A nanobody against a manganese transport regulator

The target is a manganese transport regulator, with this sequence: MAQKTPNTEMSSVQGEYLIRVYTMLREGSRVVGSRLAERLGVSASAVTQAFQRMERQGLAVIDQEWGVQLTPEGRSIAESIIRRHYLIERLLVDTLGFDWADADDEAERLEHSLSPKLETYLFESLGQPTTCPHGNPFPGSPDEERLLGARKLTETKAGESVEILRITEEGEDEGDLLRFAHDHGLLPGTSAVVEEIDLRAGHLMLSVEELHVEMPARWAQCVRVSSPASETTEISG

The binder is a nanobody, numbered sequentially along its chain, and it starts as: EVQLVESGGGVVQPGGSLRLSCVASRIGYRLLIMAWYRQTPGNQRDWLATILPSGLTAYADSVKGRFTVSRDNAKNTVYLQMNSLRPEDTALYYCRDRYRDYWGQGTLVTVSS

Here is the predicted structure of the unmutated complex.
């Protein structure tokens, strides 16, 4: 009797819980109800009720040791929603010229309406994209493991040159981070030099395309960057 | 396929001025981080200036104070104003989209005495 049928019975609100759980798990984070409540702008009791509903529907398991986990069915549904979300973002940004920093919110409004037929057409017409405009990998894409495993900007050292790879899904929920990244050129594929890291004071200093940028450390932890150049040196005899 | 179009190149005397424009080839192509480069025969393309979506700019030392990059986001256009031109500024000038990594076809600037 539970709402087990994918997409046709899934409310847009329930889908938003599911994809947030999925993205937190993808990043290796424990799913914490208070953090999820903050990201979604809802009460802690609403989050608790949503988890209980997902568990009754066979989409999630609430484990005392490991926190909230997704069942194979729950993960499959979340991945389907994420693919549609990323495709809409790509359409908005790449084809329509929609604002890069606003596309995430707009895609969230539209993702539940995308039919499987249109999803297939978008994937092909957009050139089979492997990431969203913010650099996050499509589930199952060739670079998924590398991109998900990329180090945080806060894990770099002063003096390093890095390539911006992605702003995490958690980062996209952080108020003004996407607007900040847009305005200061912290876009996937761009280069930056780390000038200073002061985590105790809560900021980083960067040079982006030769421009000085001060960034809060809480936002920098949501930015993923390339590995150090020295780690790519071939070790051959 | 052409994604970016430069215009405004031409022949000018030393000390003269010229304004280059860069536009997207299609309506849905929003310019983000944009840069100007130039290339002389037999050399690599040299970076000149970058402009962020916010309007913040950076310049190479060789053109600082003489060149100004600007943008009009409502018109989806980026400009390079070149003043006090010198014979060594003779080159093919390119705009580049730093987000999509596309280059324009270039516009020729000739500064001759």
């Amino acid at each position: 009797m539970a709402q087990k049928t994918p997409n046709t019975e899934m409310s847009s609100v329930q889908g938003e819980y599911l994809i947030r759980v999925y993205t937190m798990l993808r990043e290796g984070s424990r799913v914490v109800g208070s953090r999820l409540a903050e990201r979604l702008g809802v009460s802690a009791s609403a989050v608790t009720q949503a988890f209980q509903r997902m568990e009754r529907q066979g989409l999630a398991v609430i484990d005392q040791e490991w926190g909230v986990q997704l069942t194979p069915e729950g993960r499959s549904i979340a991945e389907s929603i994420i693919r549609r979300h990323y495709l809409i973002e790509r359409l908005l940004v790449d084809t329509l010229g929609f604002d890069w920093a606003d596309a995430d919110d707009e895609a969230e409004r539209l993702e539940h309406s995308l039919s499987p037929k249109l999803e297939t057409y978008l994937f092909e017409s957009l050139g089979q994209p492997t990431t969203c405009p913010h650099g996050n990998p499509f589930p199952g894409s060739p670079d998924e493991e590398r991109l998900l495993g990329a180090r945080k900007l806060t894990e770099t050292k002063a003096g390093e040159s890095v390539e911006i790879l992605r702003i995490t899904e958690e980062g996209e929920d952080e108020g003004d981070l996407l607007r900040f990244a847009h305005d200061h050129g912290l876009l996937p594929g761009t280069s930056a030099v780390v000038e200073e890291i002061d985590l105790r004071a809560g900021h980083l200093m960067l040079s982006v395309e030769e421009l000085h940028v001060e960034m809060p450390a809480r936002w920098a932890q949501c930015v993923r960057v390339s590995s150090p150049a020295s780690e790519t040196t071939e070790i051959s005899g | 396929e052409v994604q970016l179009v430069e215009s405004g190149g031409g022949v000018v005397q030393p000390g003269g001025s010229l304004r280059l424009s860069c536009v997207a080839s299609r309506i849905g192509y929003r310019l983000l981080i944009m840069a100007w480069y130039r290339q002389t025969p037999g050399n690599q393309r040299d970076w000149l200036a970058t402009i962020l979506p916010s309007g913040l700019t950076a310049y190479a030392d060789s053109v600082k104070g003489r060149f100004t990059v600007s943008r009009d986001n409502a018109k989806n256009t980026v400009y390079l104003q070149m003043n006090s031109l010198r014979p060594e500024d003779t080159a093919l000038y390119y705009c580049r989209d730093r987000y999509r990594d596309y280059w324009g076809q270039g516009t020729l600037v000739t500064v001759s005495s």

The site takes in a helix end and loop around target Asp94 to Gly97, another from His182 to Pro188, and the strands and turn around Glu209 to His212. It offers exposed backbone, some hydrophobic surface and several acidic side chains. All structures and binding outcomes here are predicted by computation, and none is measured at the bench.

The first candidate changes glycine 28 to leucine in CDR1 and alanine 58 to leucine in CDR2. The glycine makes a backbone hydrogen bond with target Gly97, and the alanine rests against target Glu210 and Leu211. It ranks far lower than the starting design, which remains the incumbent. No reliable binding arrangement emerges. One of these positions may lack room for leucine, but the pair cannot tell us which.

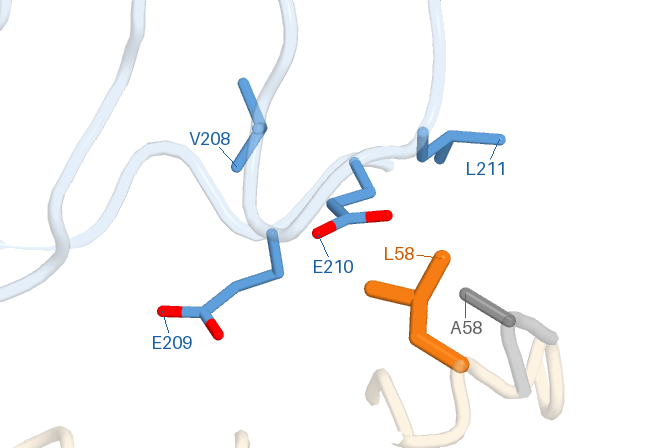
Alanine 58 to leucine beside target Val208 to Leu211, with the old side chain gray, the new one orange and the target residues blue. Each close-up shows one of several predicted models, with close polar atoms joined by dashes; the description keeps to bonds found in a majority of the models.

Next come leucine 32 to phenylalanine in CDR1 and tyrosine 99 to histidine in CDR3. The leucine touches target Leu187, while the tyrosine lies against target Trp100 and Leu187 and hydrogen-bonds to the backbone of Pro133. This candidate ranks higher, and both changes are carried forward. Binder Phe32 spreads across target His182, Gly185 and Leu187, and binder His99 settles against target Thr190. Binder Pro53 and Ser54 gain contacts with target Asp183, while framework Trp47 leaves target Glu210. The nanobody seems to reseat itself, and this comparison credits neither change alone.

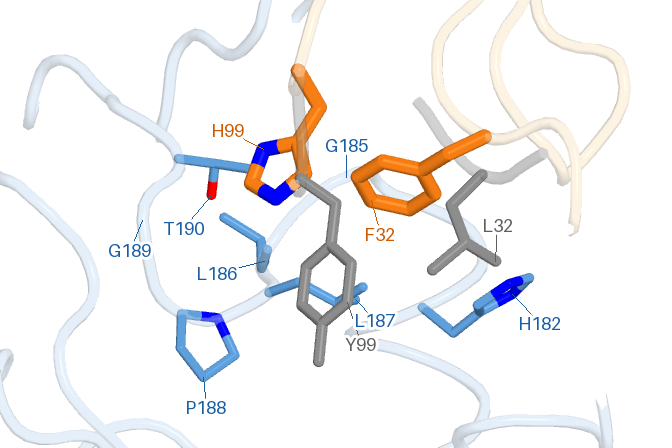
Tyrosine 99 to histidine and leucine 32 to phenylalanine, with target His182 and Gly185 to Thr190.

Phenylalanine 32 to serine is then paired with leucine 56 to proline in CDR2. The ring covers target His182, Gly185 and Leu187, whereas the leucine only grazes target Leu211 and His212. The pair ranks far below the incumbent and is dropped. Its placement is too uncertain to read contacts from, though serine would give up hydrophobic surface and proline could distort CDR2.

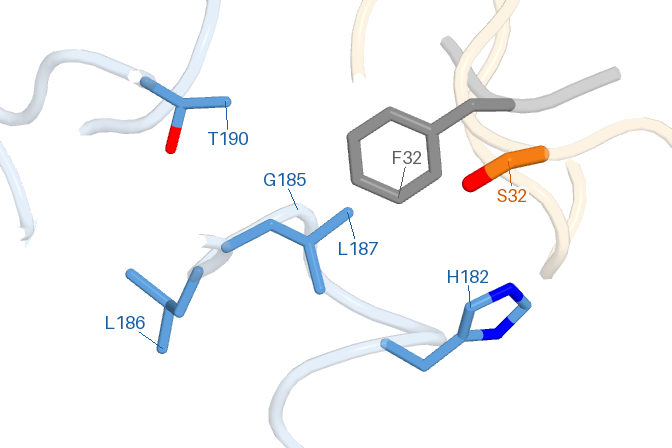
Phenylalanine 32 to serine, near target His182, Gly185 and Leu187.

Another candidate combines phenylalanine 32 to glutamate with arginine 98 to glutamine in CDR3. The phenylalanine sits on its patch around target Leu187, and the arginine forms a salt bridge with target Glu209. The result ranks much lower, with no dependable model of the complex. A carboxylate on a largely nonpolar patch is plausibly costly, as is removing the positive charge opposite Glu209.

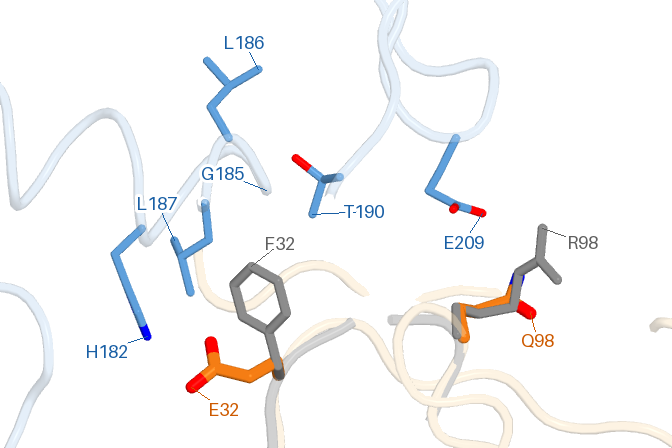
Phenylalanine 32 to glutamate and arginine 98 to glutamine, laid onto the incumbent's pose, with target His182, Leu187 and Glu209.

Glycine 28 to phenylalanine comes together with phenylalanine 32 to tyrosine. In the incumbent, the glycine bonds to target Gly97 and the ring meets target His182, Gly185 and Leu187. This candidate ranks far lower. Binder Phe28 keeps the backbone bond and touches target Leu96, and binder Arg30 gains a hydrogen bond to the Gly97 backbone. Binder Tyr32 trades target Gly185 for Trp100, while binder His99 loses target Thr190. The added bulk or the hydroxyl may shift the nanobody unfavorably, but the contacts do not explain so large a fall.

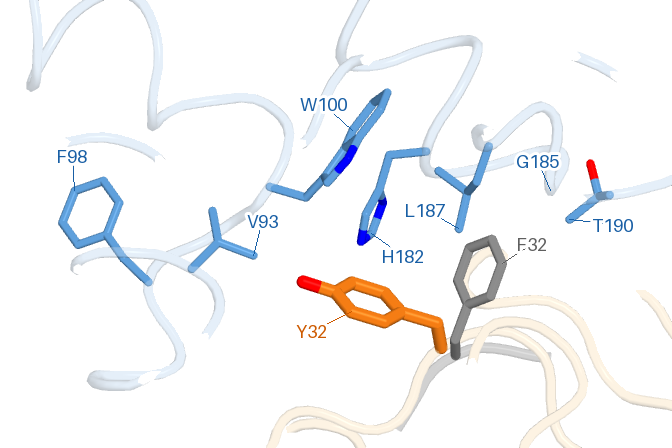
Phenylalanine 32 to tyrosine, among target Trp100, His182, Gly185 and Leu187.

The following changes are neighbors in CDR1, phenylalanine 32 to histidine and isoleucine 33 to proline. Both original residues lean on target Gly185, with the ring also reaching His182 and Leu187 and the isoleucine reaching Glu209. The incumbent stays, since the candidate ranks much lower and cannot be placed with confidence. Histidine is more polar than phenylalanine, and proline removes a backbone hydrogen-bond donor, so either could be responsible.

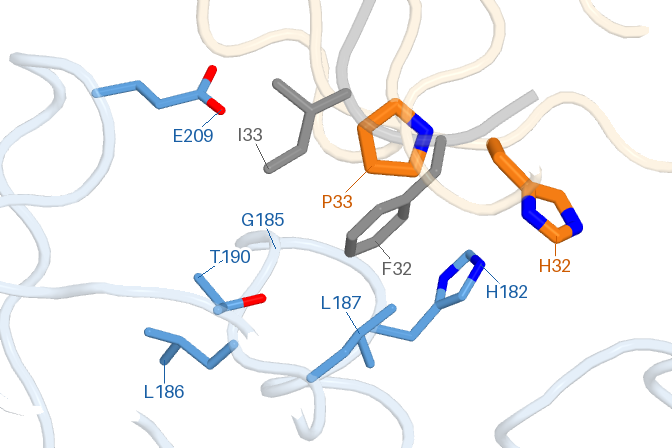
Phenylalanine 32 to histidine and isoleucine 33 to proline, with target His182, Gly185, Leu187 and Glu209.

Leucine 56 to arginine is tried alone, at the CDR2 position that just brushes target Leu211 and His212. It ranks higher and becomes the incumbent. The arginine lies along Leu211 and hydrogen-bonds to the backbone of His212, and binder Leu52 picks up target Glu209. A longer, more flexible side chain may follow this strand more easily than leucine does.

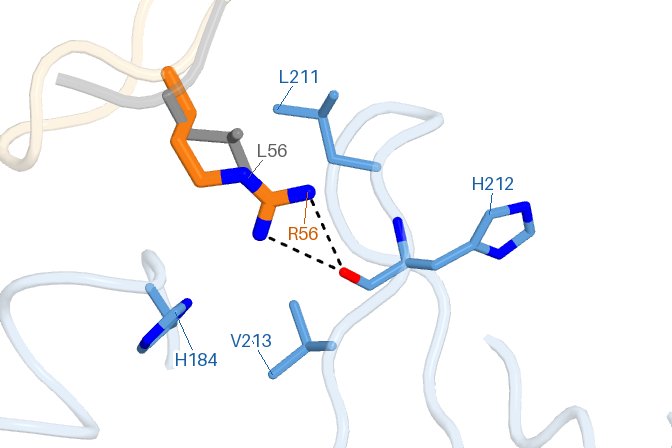
Leucine 56 to arginine, beside target His184, Leu211, His212 and Val213.

Serine 54 to proline alters a CDR2 residue that rests on target Asp183 and bonds to its backbone through both main chain and side chain. The candidate ranks far lower and is set aside. No trustworthy pose is found, but proline has no amide hydrogen and restricts the backbone, so it probably disrupts the bond to Asp183 or the turn that presents it.

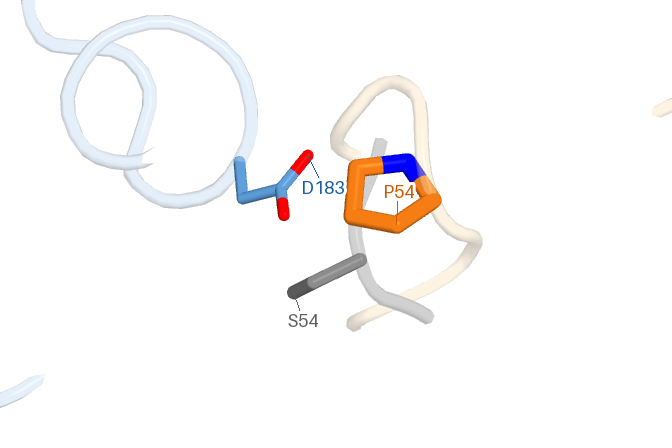
Serine 54 to proline, next to target Asp183.

Glycine 28 to aspartate is combined with proline 53 to valine in CDR2. The glycine pairs with the backbone of target Gly97, and the proline fits against target His182 and Asp183. Together they rank far below the incumbent, leaving the binding geometry unresolved. Aspartate may be unwelcome near target Asp94, or valine may loosen the CDR2 turn.

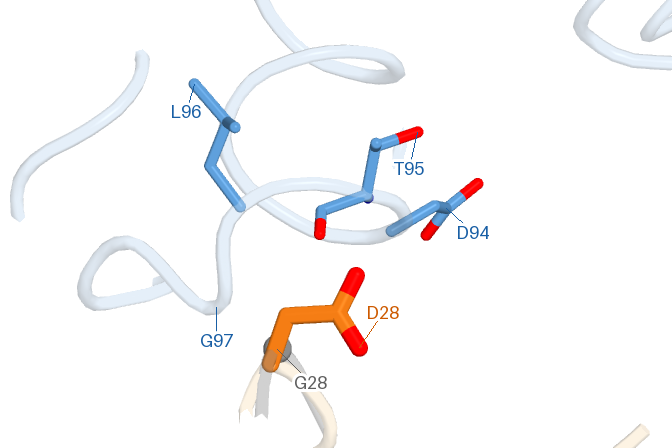
Glycine 28 to aspartate, laid onto the incumbent's pose, with target Asp94 to Gly97.

Glycine 28 to lysine and arginine 98 to phenylalanine replace the partners of target Gly97 and Glu209, respectively. This candidate comes out much lower in rank, and its contacts cannot be assigned reliably. Phenylalanine cannot form the salt bridge, and lysine may crowd the close backbone approach to Gly97, though their effects cannot be separated.

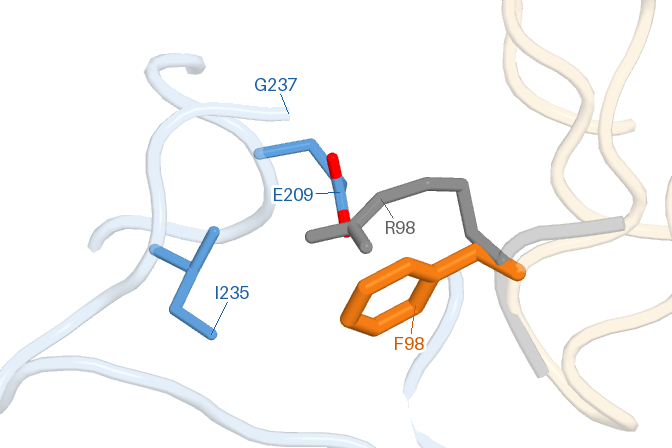
Arginine 98 to phenylalanine, laid onto the incumbent's pose, with target Glu209, Ile235 and Gly237.

Serine 54 to glycine removes the side chain that touches target Asp183 and hydrogen-bonds to its backbone. The candidate ranks higher, so glycine is kept. Only the bond between the two backbones remains at this position. Contacts alone do not explain the gain, but glycine may let the turn adopt a more comfortable conformation, which would also fit the result with rigid proline.

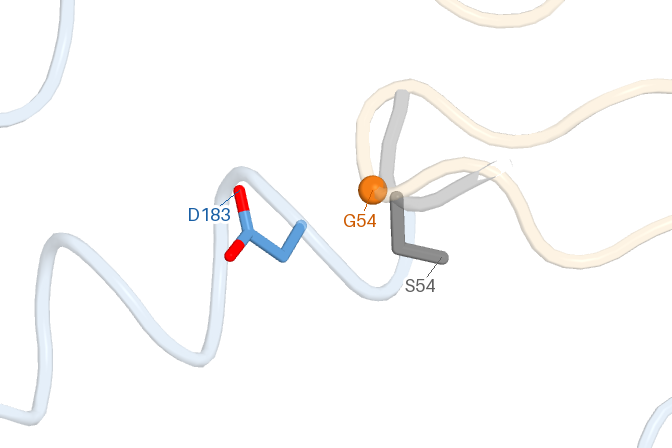
Serine 54 to glycine, next to target Asp183.

Arginine 56 to glutamine changes the residue lying on target Leu211 and bonded to the His212 backbone. It ranks about level with the incumbent, and arginine stays. Glutamine makes only glancing contact with target His184 and Leu211, which suggests that neither the charge nor the His212 bond is essential with binder Gly54 in place.

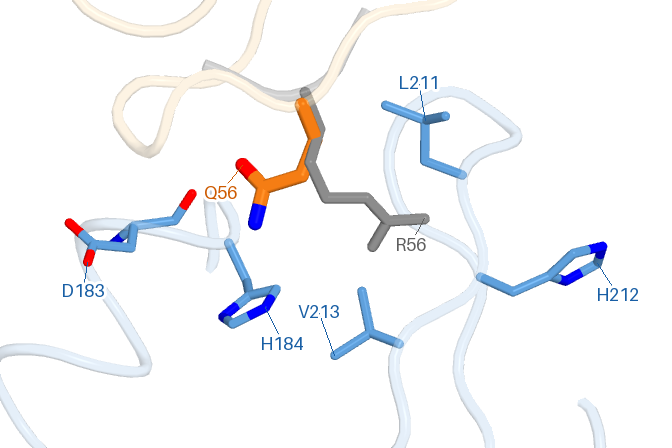
Arginine 56 to glutamine, near target His184, Leu211 and His212.

Phenylalanine 32 to leucine restores the starting residue where the ring covers target His182, Gly185 and Leu187. The rank is essentially unchanged, and the incumbent keeps phenylalanine. Leucine touches only Leu187, which binder Ile33 now also reaches, while binder Arg30 stops resting on target Gly97. Either hydrophobic residue seems to serve. This hints that binder His99 drove the earlier paired gain, although CDR2 has changed since then.

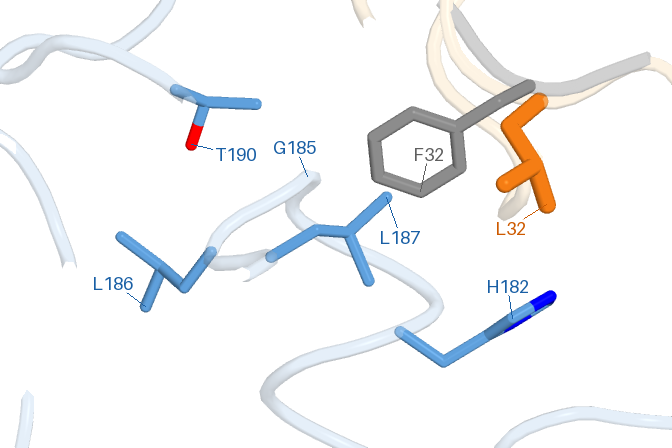
Phenylalanine 32 to leucine, with target His182, Gly185 and Leu187.

Arginine 56 to methionine puts an uncharged chain where arginine contacts target Leu211 and the backbone of His212. This candidate ranks about the same, leaving the incumbent in place. Methionine keeps the Leu211 contact without the hydrogen bond, again suggesting that the position accepts flexible side chains of varied chemistry.

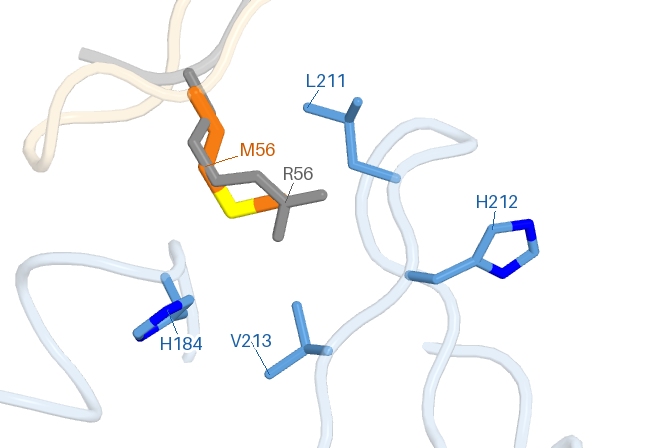
Arginine 56 to methionine, beside target His184, Leu211, His212 and Val213.

The best design overall carries leucine 32 to phenylalanine, serine 54 to glycine, leucine 56 to arginine and tyrosine 99 to histidine. It ranks far higher than the start, and its interface is predicted with confidence. Its sequence is: EVQLVESGGGVVQPGGSLRLSCVASRIGYRLFIMAWYRQTPGNQRDWLATILPGGRTAYADSVKGRFTVSRDNAKNTVYLQMNSLRPEDTALYYCRDRHRDYWGQGTLVTVSS

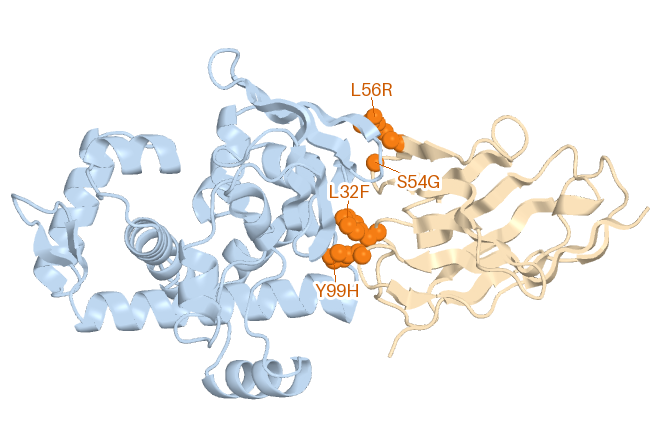
The whole final complex, with the target pale blue, the binder pale orange and the side chains that differ from the start as orange spheres.

The predictions favor a binder that meets this target's exposed backbone closely, with glycine at binder position 28 against target Gly97 and glycine at 54 against target Asp183. They favor phenylalanine or leucine at binder position 32 over target Leu187, histidine at 99 near target Pro188 and Thr190, and arginine at 98 opposite target Glu209. At binder position 56, beside target Leu211, arginine, glutamine and methionine do about equally well. Binder Ile33, Leu52 and Pro53 supply nonpolar packing between these points.

The clearest thing to avoid is proline at binder position 54. Candidates also rank far lower when they add a side chain at 28, put a polar group at 32, introduce proline at 33 or 56, enlarge Ala58, or replace Pro53 or Arg98. Those binder changes appear only in pairs, so each is a reason for caution whose individual cost to predicted binding remains unknown.